Biochemist: Which surface does this minibinder cover on its target, an HU family DNA-binding protein from Methylobacterium?

Target: MASTPTVSDLVKSKEVTDEQVSAAVDAVLANLKTGPFELASGSIIDLTAAVKADRHATATLKEPTARPGSKRAAVKSAILLAHPVKG

Starting binder: NNLTPKEDRRLLKELIVVAKGVVKEYHQDNPEHDEKVFKKVRKGALVQFGGIFEDKGLSKKAYKIFKKELVKIIKKVMAQ

The predicted pose of the binder on its target:
Amino acid sequence: MASTPTVSDLVKSKEVTDEQVSAAVDAVLANLKTGPFELASGSIIDLTAAVKADRHATATLKEPTARPGSKRAAVKSAILLAHPVKG
Amino acid sequence: NNLTPKEDRRLLKELIVVAKGVVKEYHQDNPEHDEKVFKKVRKGALVQFGGIFEDKGLSKKAYKIFKKELVKIIKKVMAQ
């Protein structure tokens, strides 16, 4: 059975840019309840669900001493490994 | 390891792409190139990706390859 692409697959195919991923990281860090987010035309990700599904990102965001770069790194991997939907 | 060899290789290549993005975020806090920053970035990334490899069931061979690629990624990002 073919799996749906991850955000990282879309980055590799150049459908999504690193800048668009970074914008998603900014959005969820500014508001952890940010739900649907349009990465690129027609590609939508549930940012809250993506972070909650990632064990490391969840733990890092709860760590009071985590540096900003660590939080961004953890959230970025959660987003990159998530499966967007076509909107 | 629960993956076929093909799935293992595909996920390894995907996680190398993810690592390129992740290392850029760690570098934001420490833009200067020095040995302490290299070690800190590598250690943080290995903790993060070690868990991902375990959760997704990639092989020990794939993780060994990933660790070598991670060093290359960090050096390239920090040289910018």
């Amino acid at each position: 059975m073919a799996s749906t692409p991850t955000v990282s697959d879309l980055v590799k195919s150049k459908e999504v840019t690193d800048e668009q991923v970074s914008a998603a990281v900014d959005a969820v860090l500014a508001n952890l309840k940010t739900g649907p987010f349009e990465l690129a035309s027609g590609s939508i990700i549930d940012l809250t669900a993506a972070v909650k599904a990632d064990r490391h990102a969840t733990a890092t965001l709860k760590e009071p001493t985590a540096r900003p770069g660590s939080k961004r790194a953890a959230v970025k991997s959660a987003i990159l490994l998530a499966h967007p939907v076509k909107g | 390891n629960n993956l076929t060899p093909k799935e293992d290789r595909r996920l390894l290549k995907e996680l190398i792409v993810v690592a390129k993005g992740v290392v850029k975020e760690y570098h934001q806090d420490n833009p200067e190139h020095d040995e302490k920053v290299f070690k800190k970035v590598r250690k943080g990334a290995l903790v993060q990706f070690g868990g991902i490899f375990e959760d997704k069931g990639l092989s020990k061979k794939a993780y060994k390859i990933f660790k070598k690629e991670l060093v290359k990624i960090i050096k390239k990002v920090m040289a910018q």

Structural biologist: A mostly helical face, where the target's A73, S77, L80 and L81 are bordered by basic R55, R67, R72 and K76. The binder meets it with helices 1 and 2. All structures and effects on binding here are computed, not measured. Each mutant is compared with the template, the best design so far.

Biochemist: Binder Y26, in helix 1, rests against target S70 and A73. Is Y26V favourable or unfavourable for binding?

Structural biologist: Strongly unfavourable, by prediction. The mutant cannot be placed reliably on the target. Valine is probably too short to fill the ring's space.

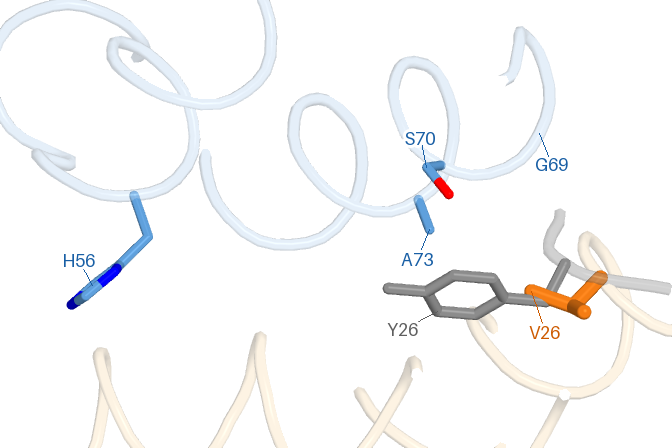
Y26V near target H56, G69, S70 and A73, with the old side chain gray, the new one orange and target residues blue. These views use one predicted model apiece and draw its polar contacts as dashes; the text goes by what most predictions agree on, which may be fewer bonds.

Biochemist: E25, in helix 1, touches target A73 and forms salt bridges with R72 and K76. Hypothetically, would E25W make binding worse or better?

Structural biologist: Far worse, the prediction says. No dependable bound arrangement emerges, plausibly because tryptophan removes the charge pairing and adds bulk.

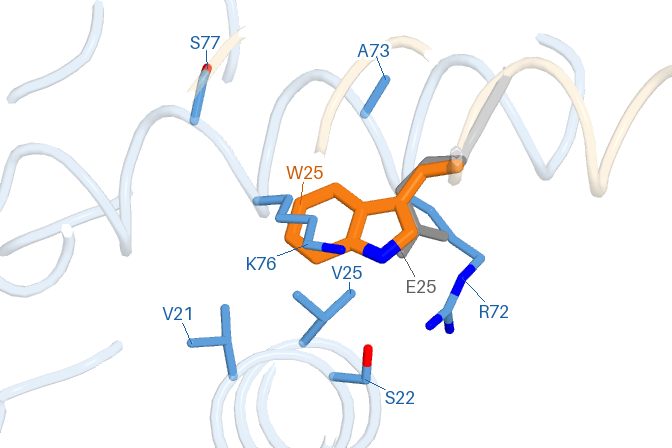
E25W laid onto the template's pose, near target R72, A73, K76 and S77.

Biochemist: V17, in helix 1, only grazes target S8 and K12. Would V17F disrupt binding?

Structural biologist: No, it enhances predicted binding and joins the template. The ring lies against target S8, V11 and K12, although those contacts alone may not explain the gain.

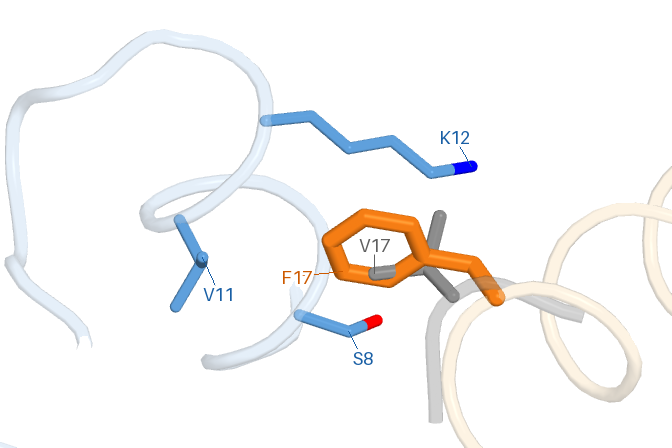
V17F beside target S8, V11 and K12.

Biochemist: I52, in helix 2, leans on target L81. Is the I52S mutant a stronger binder?

Structural biologist: No, it is predicted to be weaker. Serine makes no lasting contact, and binder Q48 loses its hydrogen bond to target S77. A polar hydroxyl may be a poor neighbour for the leucine.

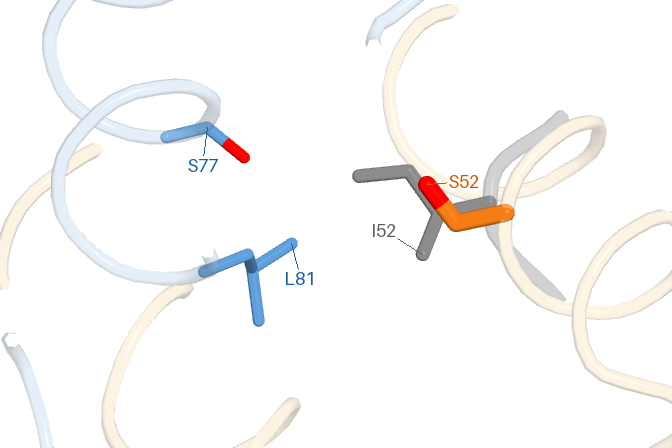
I52S near target S77 and L81.

Biochemist: G51, also in helix 2, hardly reaches target R55. Does G51I strengthen or weaken the complex?

Structural biologist: It strengthens the modelled complex, so the swap is kept. Isoleucine settles against target R55 and H56, probably filling empty space, and it may also steady the helix more than glycine does.

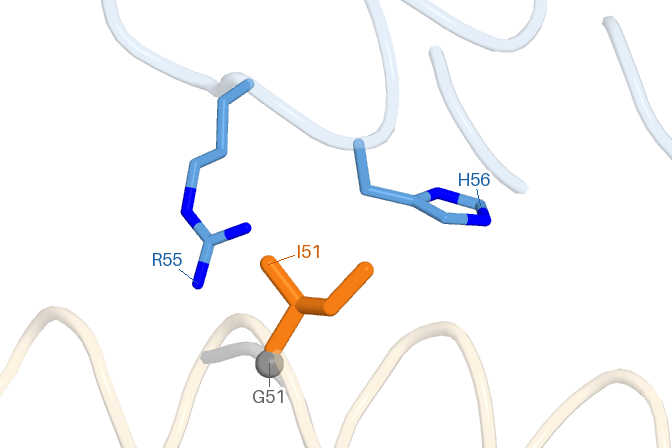
G51I beside target R55 and H56.

Biochemist: E14, in helix 1, hydrogen-bonds to target T6 and S8 and touches L81, but lies near the target's acidic D9. Is E14Y favourable or unfavourable?

Structural biologist: Very unfavourable in the prediction. Tyrosine merely brushes target D9 and K12, and binder V18 loses contact with target L81. The glutamate's hydrogen bonds seem to outweigh any repulsion.

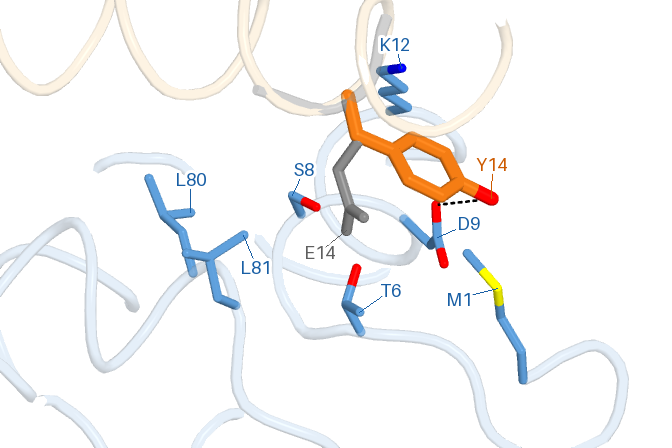
E14Y among target T6, S8, D9, K12 and L81.

Biochemist: Y63, in helix 3, has no consistent contact with the target. Would Y63F make binding worse or better?

Structural biologist: Neither, as computed, so the template stands. Phenylalanine also stays off the interface, where the hydroxyl presumably matters little.

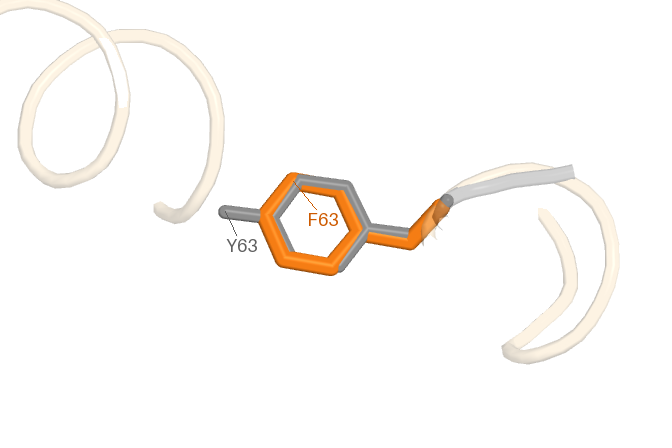
Y63F, with no target residue close enough to draw.

Biochemist: N30, in a binder loop, just skims target R67. Would N30F disrupt binding?

Structural biologist: No, predicted binding improves, and the template takes this swap. The ring lies against R67, and aromatic faces often suit arginine. That apparently outweighs the losses: binder D29 gives up its salt bridge to R67 and its packing against target G69, and binder G21 its backbone hydrogen bond to target K76.

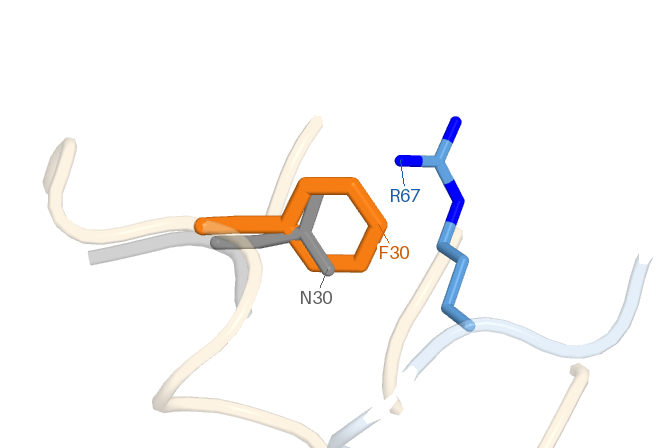
N30F beside target R67.

Biochemist: In helix 1, V22 sits against target A73 and S77, while E25 pairs with target R72 and K76. Is the mutant with V22H and E25D a stronger binder?

Structural biologist: No, it is expected to be weaker. Histidine hydrogen-bonds to S77 and the A73 backbone, while binder Q48 trades those partners for others and binder I51 leaves target H56. Aspartate keeps only the K76 salt bridge. Either the shorter acid or the rearranged hydrogen bonds could be responsible.

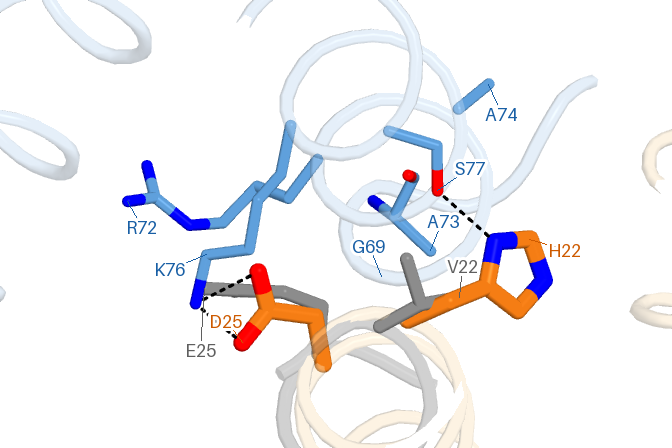
V22H and E25D near target R72, A73, K76 and S77.

Biochemist: Binder F17 covers target S8, V11 and K12. Does F17S strengthen or weaken the complex?

Structural biologist: Neither, in the prediction, and the template keeps F17. Serine has no stable contact, so the packing doesn't explain why phenylalanine beats valine yet only ties with serine.

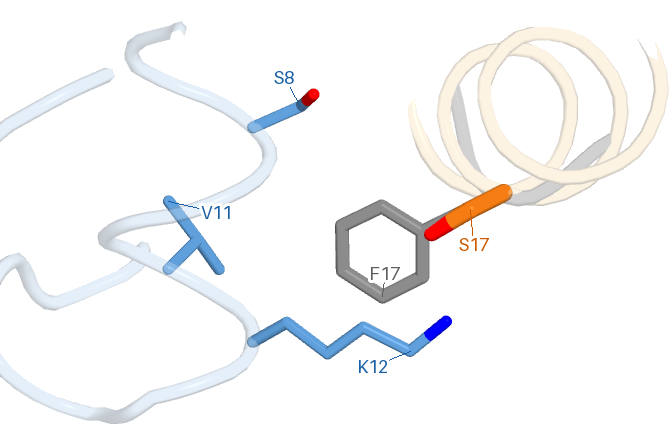
F17S near target S8, V11 and K12.

Biochemist: Back to binder E25 and its salt bridges with target R72 and K76. Is E25V favourable or unfavourable?

Structural biologist: Highly unfavourable, as modelled. Valine still touches target R72 and A73 but forms neither bridge, and a restored bridge from binder D29 to target R67 doesn't compensate. Together with the tryptophan and aspartate mutants, this suggests the site needs negative charge, and perhaps glutamate's reach.

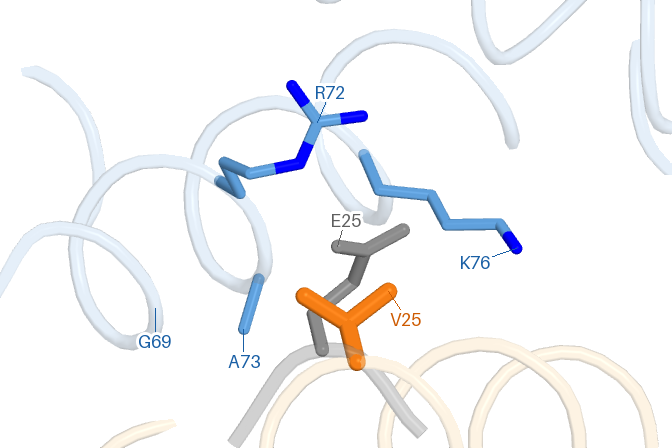
E25V near target G69, R72, A73 and K76.

Biochemist: In helix 1, G21 scarcely meets target K76, and H27 has no regular partner on the target. Would G21F with H27L make binding worse or better?

Structural biologist: Better, by prediction, and both enter the template. F21 spans target V11, D18 and K76, though binder V18 slips off target L81. Binder L27 stays out of contact. The ring's added packing is a plausible cause, but neither swap is assessed alone.

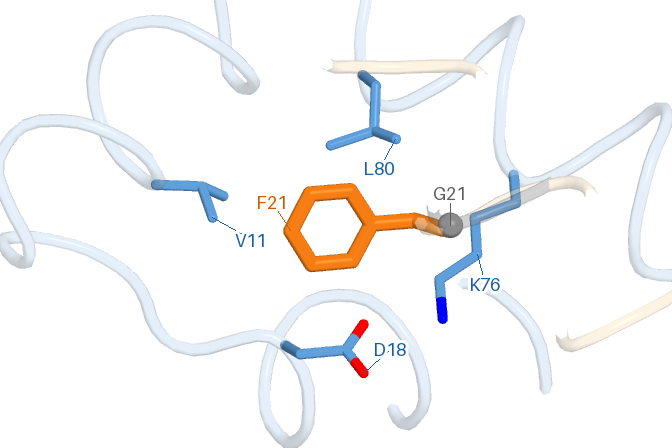
G21F among target V11, D18, K76 and L80.

Biochemist: D55, in helix 2, forms a salt bridge with target R55. Would D55K disrupt binding?

Structural biologist: No, computed binding looks undisturbed, and the template is unchanged. Lysine hydrogen-bonds to the backbone of target A53, while binder I51 loses touch with target R55. The new bond may offset the losses, or the bridge may contribute little.

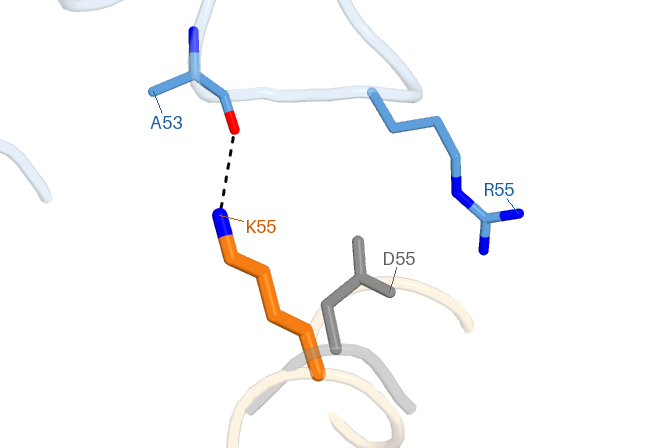
D55K near target A53 and R55.

Biochemist: Binder I51 lies against target R55 and H56. Is the I51F mutant a stronger binder?

Structural biologist: No, it is predicted to bind about as well, so I51 stays. Phenylalanine has the same partners, and binder F21 adds contact with target L80. Either hydrophobic side chain seems sufficient here.

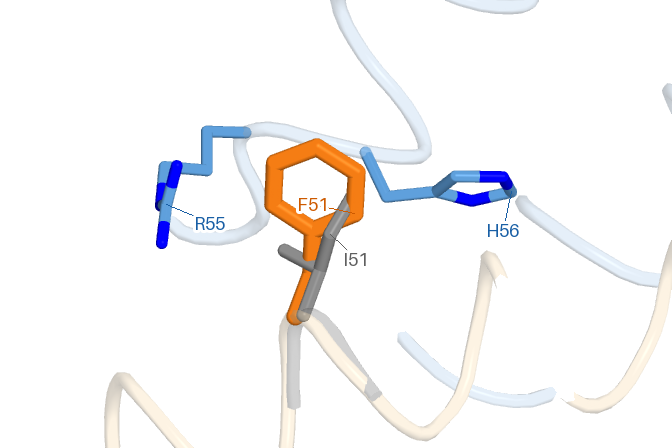
I51F beside target R55 and H56.

Biochemist: Q48, in helix 2, touches target H56 and hydrogen-bonds to target S77 and the A73 backbone. Does Q48F strengthen or weaken the complex?

Structural biologist: It greatly weakens the modelled complex. The ring contacts target H56, A74 and S77 but cannot make those hydrogen bonds, so it probably covers polar groups without satisfying them.

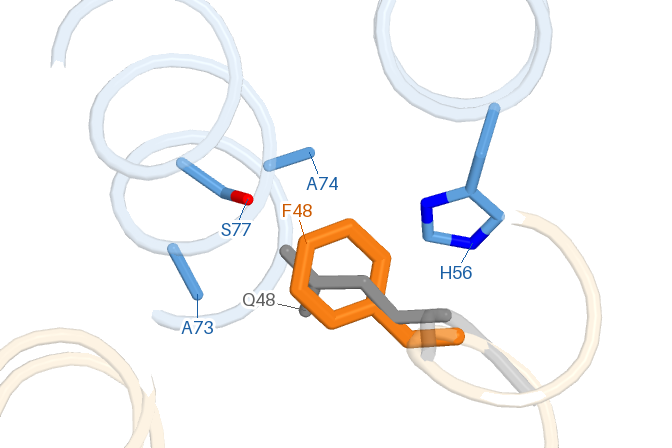
Q48F among target H56, A73, A74 and S77.

Biochemist: Q28, in helix 1, grazes target R72, and binder I52 rests on target L81. Is Q28T with I52A favourable or unfavourable?

Structural biologist: Neither; the prediction looks neutral, and the template holds. Threonine brushes target G69, alanine makes no persistent contact, and binder Q48 loses its bond to target S77. Binder V18 and F21 gain contacts with target L81 and L80, respectively, which may compensate.

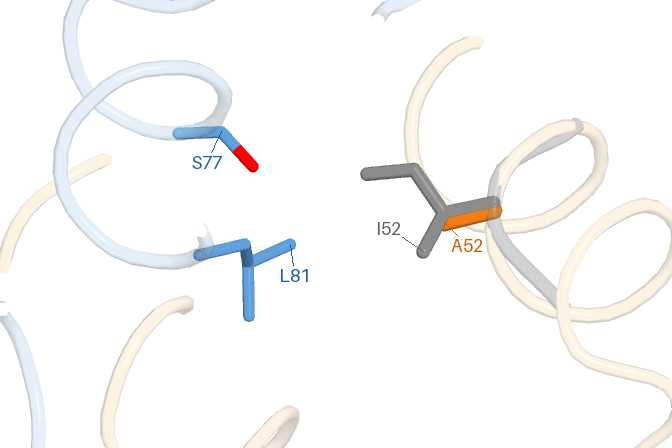
I52A near target S77 and L81.

Biochemist: K40, in helix 2, sits near the like-charged target R67. Would K40L make binding worse or better, combined with I52V at the contact with target L81?

Structural biologist: Neither, as computed. Leucine doesn't engage the target, valine only skims target S77 and L81, and binder Q48 again loses its S77 bond. Since all the swaps at 52 lose that bond, serine's polarity may better explain its penalty, though the accompanying swaps cloud the comparison.

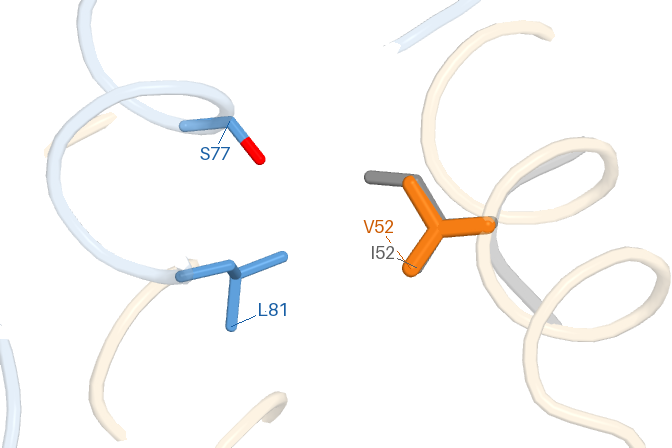
I52V near target S77 and L81.

Biochemist: Which design comes out best overall?

Structural biologist: The template carrying V17F, G21F, H27L, N30F and G51I. It is predicted to bind far better than the start, with a confidently modelled interface.

Its sequence: NNLTPKEDRRLLKELIFVAKFVVKEYLQDFPEHDEKVFKKVRKGALVQFGIIFEDKGLSKKAYKIFKKELVKIIKKVMAQ

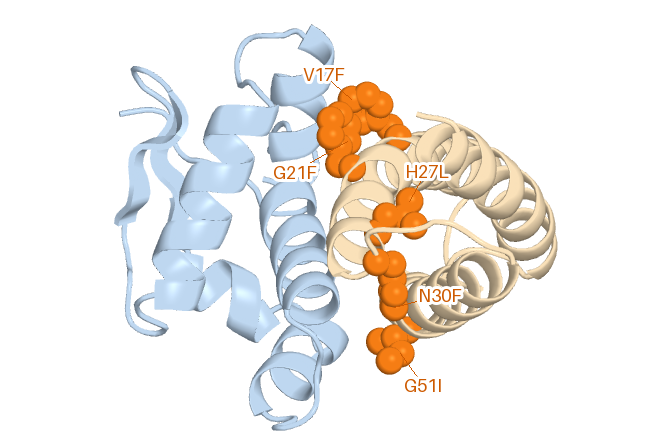
The final complex, with the target pale blue, the binder pale orange and side chains that differ from the start as orange spheres.

Biochemist: So what does this target want from a binder?

Structural biologist: The predictions favour keeping the binder's anchors: E14 for hydrogen bonds to target T6 and S8, E25 for salt bridges to target R72 and K76, Y26 against target S70 and A73, and Q48 for a hydrogen bond to the target's A73 backbone.

Around these, they favour hydrophobic bulk where the binder otherwise hardly reaches: phenylalanine at 30 against target R67, isoleucine or phenylalanine at 51 against target R55 and H56, and phenylalanine at 21, assessed only alongside leucine at 27. Binder positions 17, 55 and 63 look more tolerant, while 52 seems best kept nonpolar. Above all, they argue against shrinking Y26 to valine or trading the polar anchors for hydrophobic or aromatic side chains, even ones that still touch the target.